The target is the helix-turn-helix type 11 domain-containing protein from *Enterococcus italicus*, and the binder is a nanobody; both are numbered sequentially along the chains shown.

Target sequence: MQELTIIEQSVLELIPRGGAVKRSASEIASLVGLERRDIQAVVNRLVKKGVPIVAKRDGRYIERGYYIATTEEERTKGLISLKRQQKDTEERIKLVEHADLKNWENNLKRAVSE

Starting binder sequence: QVQLQESGGGLVQAGGSLRLSCAASGRTSSTLAMGWFRKAPGKEREFVAAISLISGSTYYADSVKGRFAFSRDNAKNTVYLQMNSLKPEDTAVYYCVAAKYALYALTNEDYIDYWGQGTQVTVSS

Modelled complex:
Amino acid sequence: MQELTIIEQSVLELIPRGGAVKRSASEIASLVGLERRDIQAVVNRLVKKGVPIVAKRDGRYIERGYYIATTEEERTKGLISLKRQQKDTEERIKLVEHADLKNWENNLKRAVSE
Amino acid sequence: QVQLQESGGGLVQAGGSLRLSCAASGRTSSTLAMGWFRKAPGKEREFVAAISLISGSTYYADSVKGRFAFSRDNAKNTVYLQMNSLKPEDTAVYYCVAAKYALYALTNEDYIDYWGQGTQVTVSS
């Protein structure tokens, strides 16, 4: 059994169950008296404690926010963006690892004038 | 507008107990937490305890932890502070408070939206 701090409990209470309603980091911050970045850190700690928090980070601003997945479909859907970000990060790492440190600048075409 | 009415204060000997009550009325639907602050002579007003109206979770100042127990009834509009093992330093005016903010925010009086009139608790030695 994992124990929650007062901050973690306060944030967890404000995160909607299910994806029909979402609550932004900014709204949660204003309701607990913290900054937006603090909410991101608290959410990360709650996920480490096993709370299945997912985020919708695209679309219209009002549609963005955190929610707790209550079905396998919501969990899978809520992870799509994060999994895409993971793949992009892995590709970026590989590109930098294999870049030609000596000749990268000489291999580039200059922008065409006109 | 939320109105808070405290009751249950009084005079008690050290080691004794009191139970404070606070009834909330008015537009309570947006209130997320309730709590207690106290003001002793010569001291600044200080946080005592808070309860979440969302979950019933409680939080206490270190000076009262283990001695005070905060609860609410099924109606959600009345909360109780059971004060046991009272000490002379618990002597203060106790204020019921409520906020439109979650539990953690009540530890900072700047986030308190509503204050009761206060009830005197006097603990004699």

Where this text speaks of binding, it means what a computer model predicts; the structures are computed too, and nothing here has been measured.

The first variant carries Ala102Tyr, in CDR3 of the binder. Ala102 packs on the target's Leu14 and shares a backbone-to-backbone hydrogen bond with the target's Leu31. Ala102Tyr in the binder is predicted to strengthen binding to the target, by a large margin, and it is carried forward. The backbone bond to Leu31 survives, while Tyr102 now packs on the target's Ser10, Glu13 and Leu14 and hydrogen-bonds to Glu13. The likely reason is that a large aromatic side chain with a hydroxyl can cover surface and satisfy a polar partner at once, where alanine can do little of either.

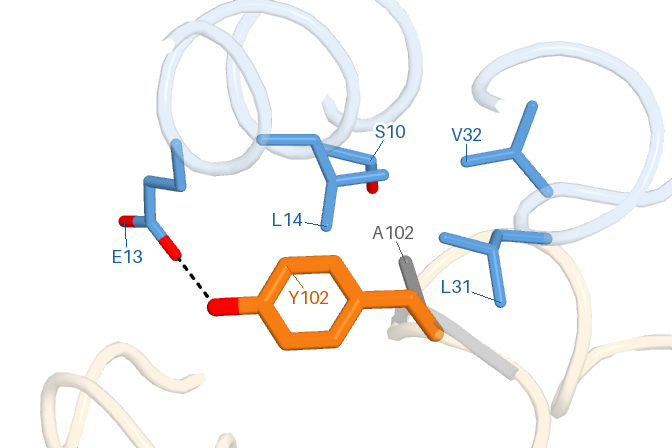
Ala102Tyr in close-up, with the old side chain in gray, the new one in orange and the target's residues, among them Ser10, Glu13, Leu14 and Leu31, in blue. Throughout, dashed lines are the polar contacts of just the one model drawn; the description keeps to bonds found in a majority of the models.

Next comes Tyr111Lys, also in CDR3. Tyr111 lays its ring against the target's Gly33. Set against the running best, the Tyr111Lys variant is predicted to underperform it badly, so Tyr111 stays. Lys111 does find a hydrogen bond to the backbone of Gly33, but the binder's Ser57 loses its hydrogen bond to the target's Gln9, and Leu103 no longer packs on Ser10. Probably a flexible, charged chain is a poor substitute for an aromatic ring over a bare glycine.

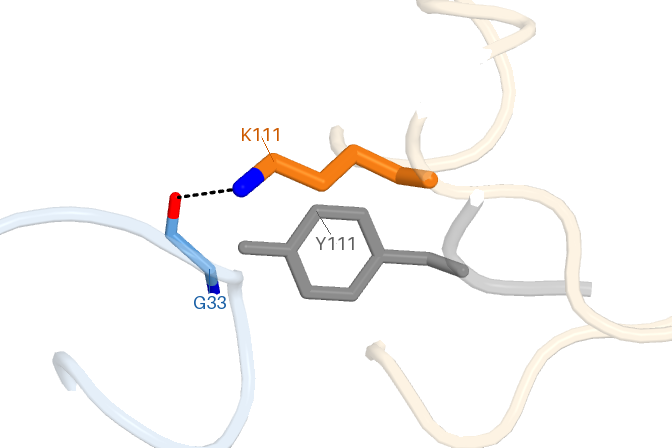
Tyr111Lys in close-up, with the target's Gly33.

The third variant makes four swaps together: Thr58Ser and Tyr59Val in CDR2, Ala99Ser and Tyr101Arg in CDR3. Tyr59 packs on the target's Ile6 and Tyr101 on its Ser30 and Leu31, while Thr58 and Ala99 have no lasting contact with the target. Upon these four swaps, the complex with the target is predicted to form more readily, a plain gain, and all four are carried forward. Val59 still packs on Ile6. Arg101 keeps its contact with Leu31 and adds a side-chain hydrogen bond to the backbone of Ser30. Ser58 only grazes Gln9, and Ser99 touches nothing. Arginine's long, polar side chain may help here, but the swaps arrived together and the gain can't be assigned to any one of them.

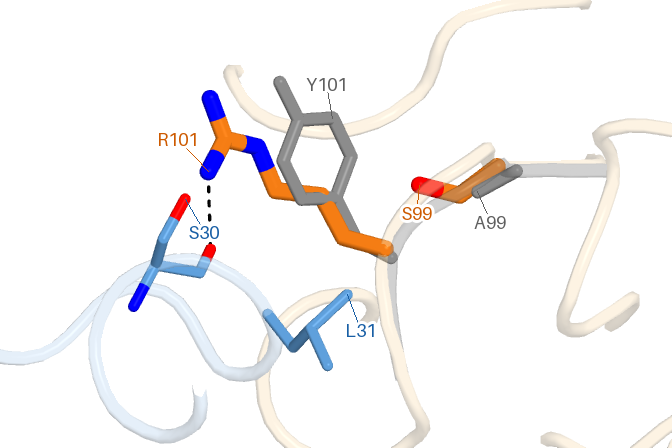
Tyr101Arg and Ala99Ser in close-up, with the target's Ser30 and Leu31.

Position 111 comes up again with Tyr111His. Tyr111 is still packed on the target's Gly33. Tyr111His appears, in the prediction, to have next to no effect on binding to the target, and the running best keeps its tyrosine. His111 packs on Gly33 just as Tyr111 does, which suggests that a flat aromatic ring is what matters at this spot.

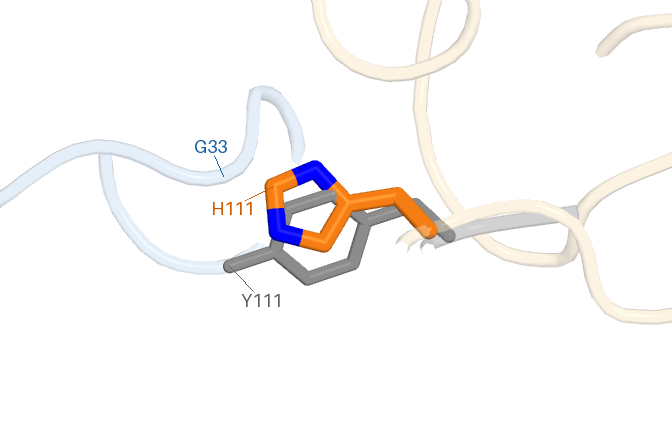
Tyr111His in close-up, with the target's Gly33.

Lys100Arg sits in CDR3, beside Arg101. Lys100 makes only glancing contact with the target's Leu31. The Lys100Arg variant is predicted to engage the target about as strongly as the running best does, and lysine stays. Arg100 makes the same glancing contact. One positive charge replaces another at a position with little hold on the target, so a neutral result is unsurprising.

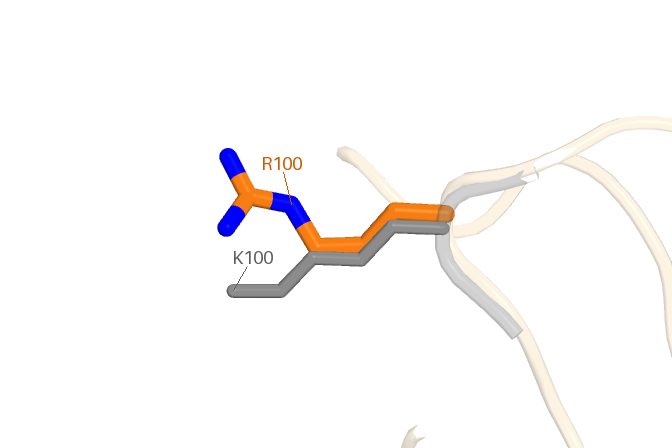
Lys100Arg in close-up, with no target residue near enough to be drawn.

Tyr102Gly returns to the tyrosine from the first variant. Tyr102 now packs on the target's Ser10, Glu13, Leu14 and Leu31, hydrogen-bonds to Glu13 and keeps its backbone bond to Leu31. The Tyr102Gly variant is predicted to lose a great deal of affinity for the target, and Tyr102 stays. The model can no longer place the binder reliably, so there are no new contacts to read. Glycine has no side chain to pack or to reach Glu13, which probably accounts for much of the loss.

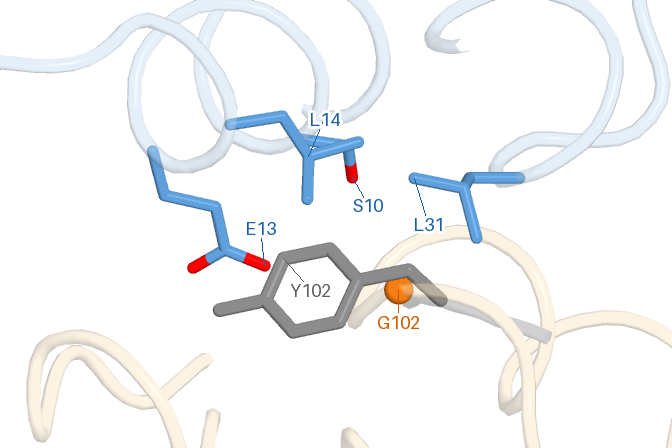
Tyr102Gly in close-up, with the target's Ser10, Glu13, Leu14 and Leu31.

The next variant combines Ser55Lys and Ser57Trp in CDR2 with Tyr104Pro and Tyr111Phe in CDR3. Ser55 and Ser57 each hydrogen-bond to the target's Glu13. Tyr104 packs on Ile6, Ile7, Val32 and Leu34 of the target, and its backbone hydrogen-bonds to Ser10. Tyr111 packs on Gly33. The combination is predicted to weaken binding to the target severely, and none of it is kept. No dependable arrangement of the complex emerges, so the contacts can't say which swap does the harm. Losing the large Tyr104 ring from a greasy patch may contribute.

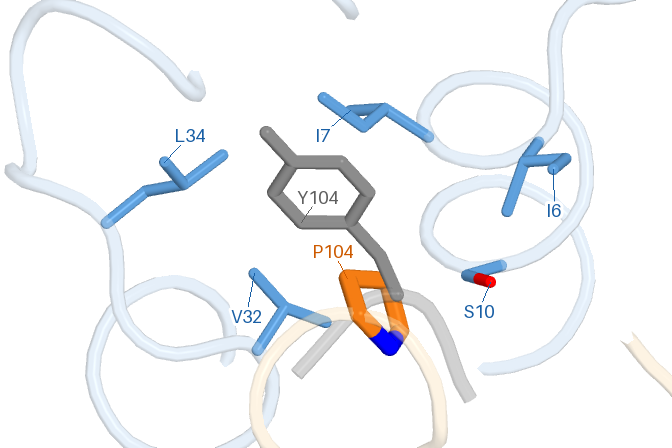
Tyr104Pro in close-up, with the target's Ile6, Ile7, Ser10, Val32 and Leu34.

Another set of four follows: Ser52Asn and Ser55Asn in CDR2, Tyr104Val and Thr107Phe in CDR3. Ser52 just brushes the target's Glu13, Ser55 hydrogen-bonds to it, Tyr104 has the contacts already described, and Thr107 has no stable partner. Against the running best, this set is predicted to fall far short, and the design stays as it was. Again the model offers no trustworthy interface. Valine is greasy but much smaller than tyrosine, so it would cover less of the patch around Ile6 and Leu34, though the other three swaps may share the blame.

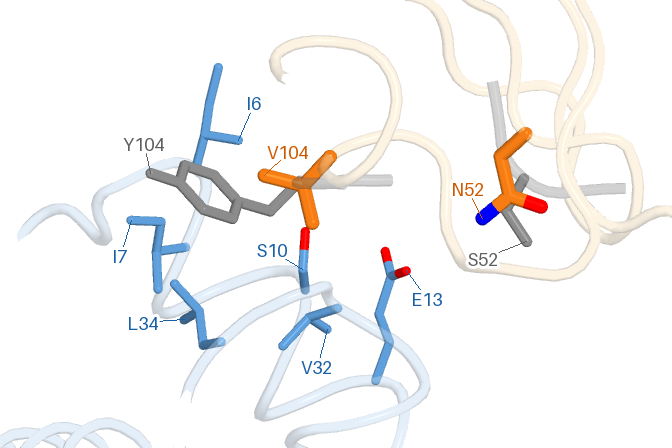
Tyr104Val and Ser52Asn in close-up, with target residues including Ile6, Ile7, Glu13 and Leu34.

Arg101Val tests a position from the earlier set of four by itself. Arg101 hydrogen-bonds through its side chain to the backbone of the target's Ser30 and packs on Leu31. Upon Arg101Val, the complex with the target is predicted to form far less readily, so arginine stays. The binder's placement becomes uncertain, leaving no contacts to compare. Valine's short, nonpolar side chain can't make the hydrogen bond to Ser30, a likely part of the cost.

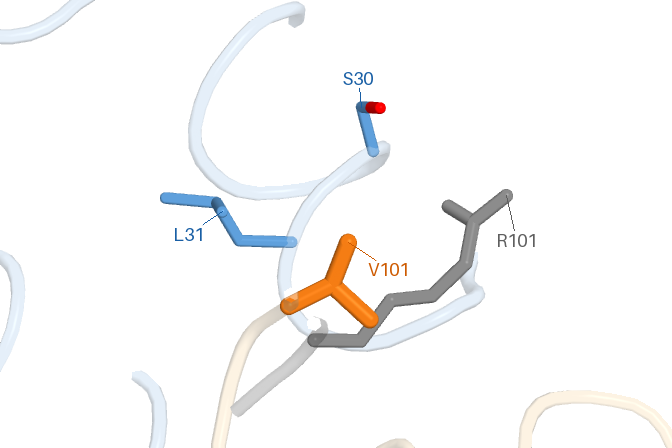
Arg101Val laid onto the earlier design's pose, with the target's Ser30 and Leu31.

Leu103Ile is a subtle swap in the middle of CDR3. Leu103 packs on the target's Ser10. Leu103Ile appears, in the prediction, to impair binding to the target severely, and leucine stays. Ile103 only skims Ser10 and Glu13, and the neighboring Ala105 loses its backbone-to-backbone hydrogen bond with the target's Val32. The two side chains match in size and polarity, so simple chemistry doesn't explain so large a drop; the lost backbone bond hints that the loop sits differently.

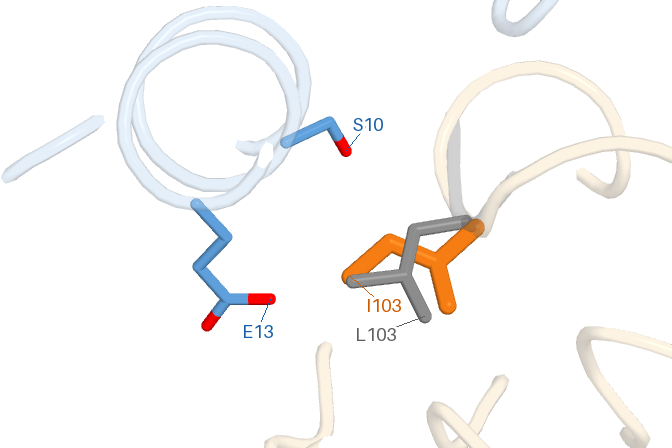
Leu103Ile in close-up, with the target's Ser10 and Glu13.

Four more swaps come together: Ser58Arg in CDR2, and Tyr102Trp, Tyr104Gln and Tyr111Arg in CDR3. Ser58 barely meets the target's Gln9, while the three tyrosines hold the contacts already described around Glu13, Ile6 and Gly33. This variant is predicted to engage the target far less strongly than the running best does, and all four are dropped. With no credible docked arrangement, the swaps can't be told apart. Two of them replace aromatic rings with polar or charged chains, which may well hurt.

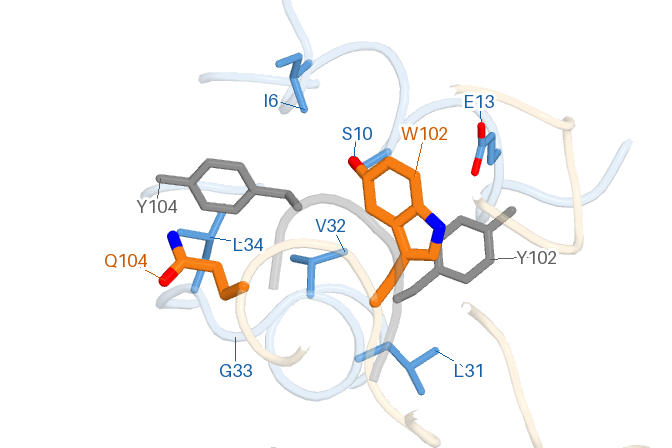
Tyr102Trp and Tyr104Gln in close-up, with target residues including Ile6, Glu13, Leu31 and Leu34.

Ser55Tyr is a single swap in CDR2. Ser55 hydrogen-bonds to the target's Glu13. The Ser55Tyr variant is predicted to gain affinity for the target, plainly though not hugely, and Tyr55 is carried forward. The hydrogen bond gives way to packing of Tyr55 on Glu13. Perhaps the larger aromatic surface covers Glu13 better than a small serine can.

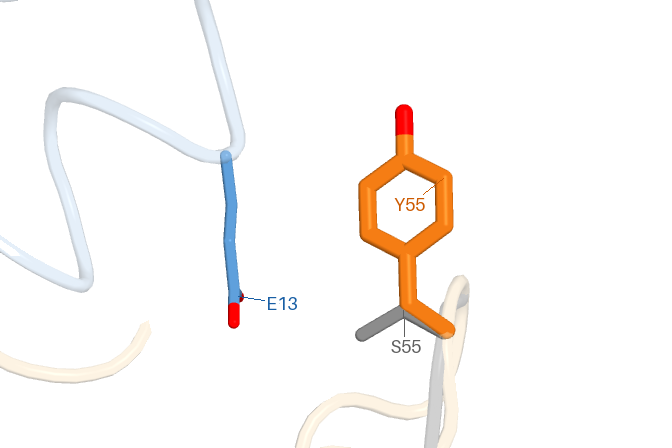
Ser55Tyr in close-up, with the target's Glu13.

Ser58Gly follows, also in CDR2. In the running best, the backbone of Ser58 hydrogen-bonds to the target's Gln9. Ser58Gly in the binder is predicted to leave binding to the target about as it is, and serine stays. Gly58 makes the same backbone bond, and Val59 now packs on Gln9 as well. Since the backbone makes the contact, losing serine's small side chain probably matters little.

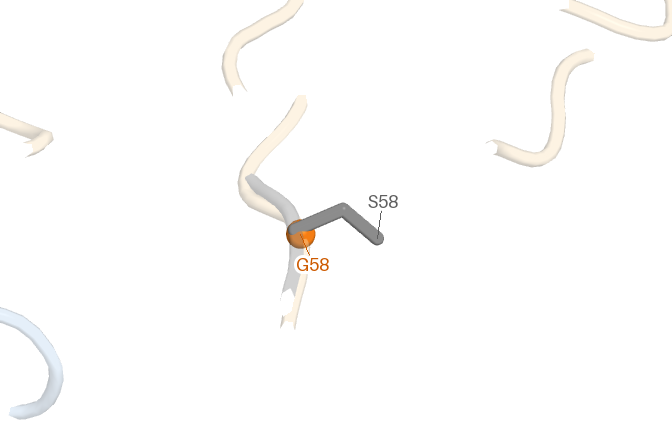
Ser58Gly in close-up, with no target residue near enough to be drawn.

The next variant joins Tyr55Ser and Ser58Thr in CDR2 with Arg101Tyr and Tyr102Ala in CDR3. Tyr55 packs on the target's Glu13, Ser58 bonds to Gln9 through its backbone, Arg101 reaches the backbone of Ser30, and Tyr102 has its broad contacts with Ser10, Glu13, Leu14 and Leu31. Against the running best, the set is predicted to do far worse, and it is dropped. The model gives no firm interface. All four swaps restore residues of the starting design. Losing Tyr102 is a likely contributor, since tyrosine did far better than alanine there when changed alone, but the shares can't be divided.

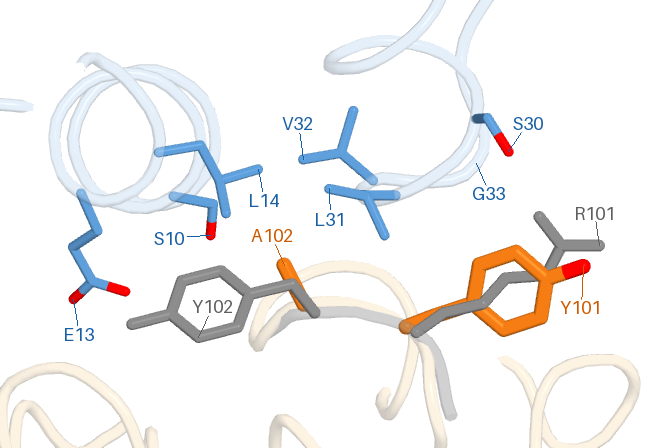
Tyr102Ala and Arg101Tyr in close-up, with target residues including Glu13, Leu14, Ser30 and Leu31.

Arg101Thr revisits the arginine alone. Arg101 still holds the backbone of the target's Ser30 through its side chain. Upon Arg101Thr, the complex with the target is predicted to form much less readily, and arginine stays. Thr101 makes no lasting contact. Threonine is polar, but probably too short to replace arginine's reach.

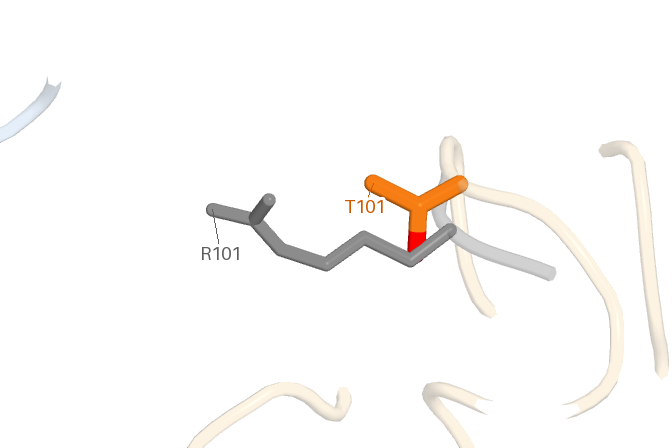
Arg101Thr with the old binder laid onto the new pose, and no target residue near enough to be drawn.

Leu103Tyr puts an aromatic ring where Leu103 lightly touches the target's Ser10 and Glu13. Leu103Tyr appears, in the prediction, to impair binding to the target severely, so Leu103 stays. Yet Tyr103 packs on Ile6, Ser10 and Glu13 and hydrogen-bonds to Gln9 and Glu13. Meanwhile, the backbone hydrogen bonds from Ser58 to Gln9, Tyr104 to Ser10 and Ala105 to Val32 all disappear. The bulkier side chain may gain its own contacts at the expense of the loop's backbone fit.

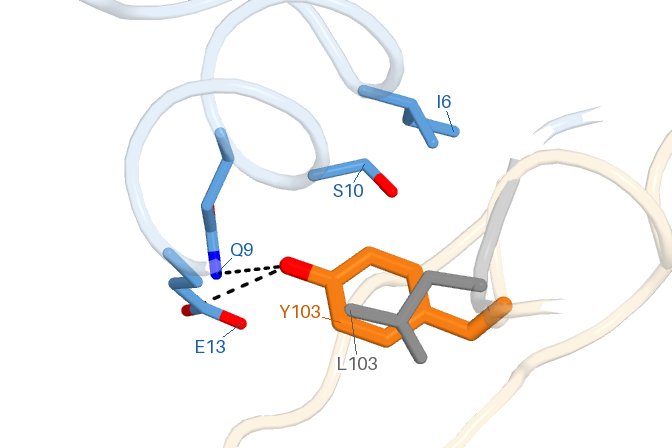
Leu103Tyr in close-up, with the target's Ile6, Gln9, Ser10 and Glu13.

The best design overall is therefore the one that took in Ser55Tyr, and it is predicted to bind far better than the start. It differs by six swaps: Ser55Tyr, Thr58Ser, Tyr59Val, Ala99Ser, Tyr101Arg and Ala102Tyr.

Best binder sequence: QVQLQESGGGLVQAGGSLRLSCAASGRTSSTLAMGWFRKAPGKEREFVAAISLIYGSSVYADSVKGRFAFSRDNAKNTVYLQMNSLKPEDTAVYYCVASKRYLYALTNEDYIDYWGQGTQVTVSS

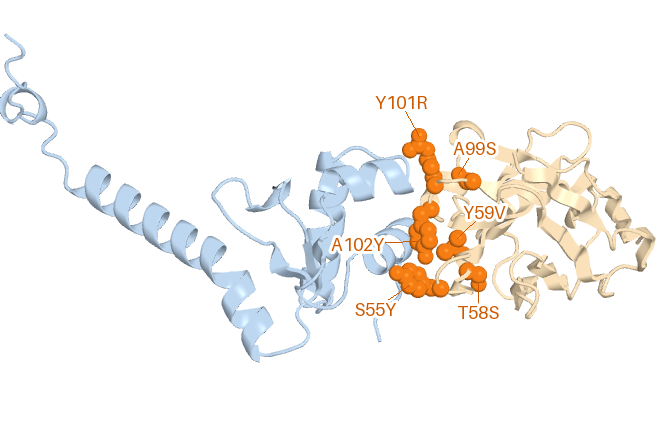
The whole final complex, with the target in pale blue, the binder in pale orange and the side chains that differ from the start as orange spheres.

For this target, the predictions favor a binder whose CDR3 carries most of the interface. Position 102 wants tyrosine, which packs across Ser10, Glu13, Leu14 and Leu31 and hydrogen-bonds to Glu13; alanine and glycine are too small. Position 101 favors a long, polar arginine that reaches the backbone of Ser30, and valine and threonine both fail there alone. Position 111 wants a flat ring on Gly33: tyrosine and histidine serve equally, and lysine is best avoided. Position 103 favors leucine, since even isoleucine costs a great deal. Tyr104 fills the greasy patch around Ile6, Ile7 and Leu34, and its replacements fared badly, but only ever alongside other swaps.

In CDR2, tyrosine is favored over serine at 55, against Glu13. Position 58 tolerates serine or glycine, because its backbone does the work. Ser57 hydrogen-bonds to Glu13, and Val59 packs on Ile6, though neither has been tested alone. Above all, the predictions favor guarding the backbone hydrogen bonds to Gln9, Ser10, Leu31 and Val32: a side chain that adds contacts while disturbing them, as Tyr103 does, can still leave the design worse off.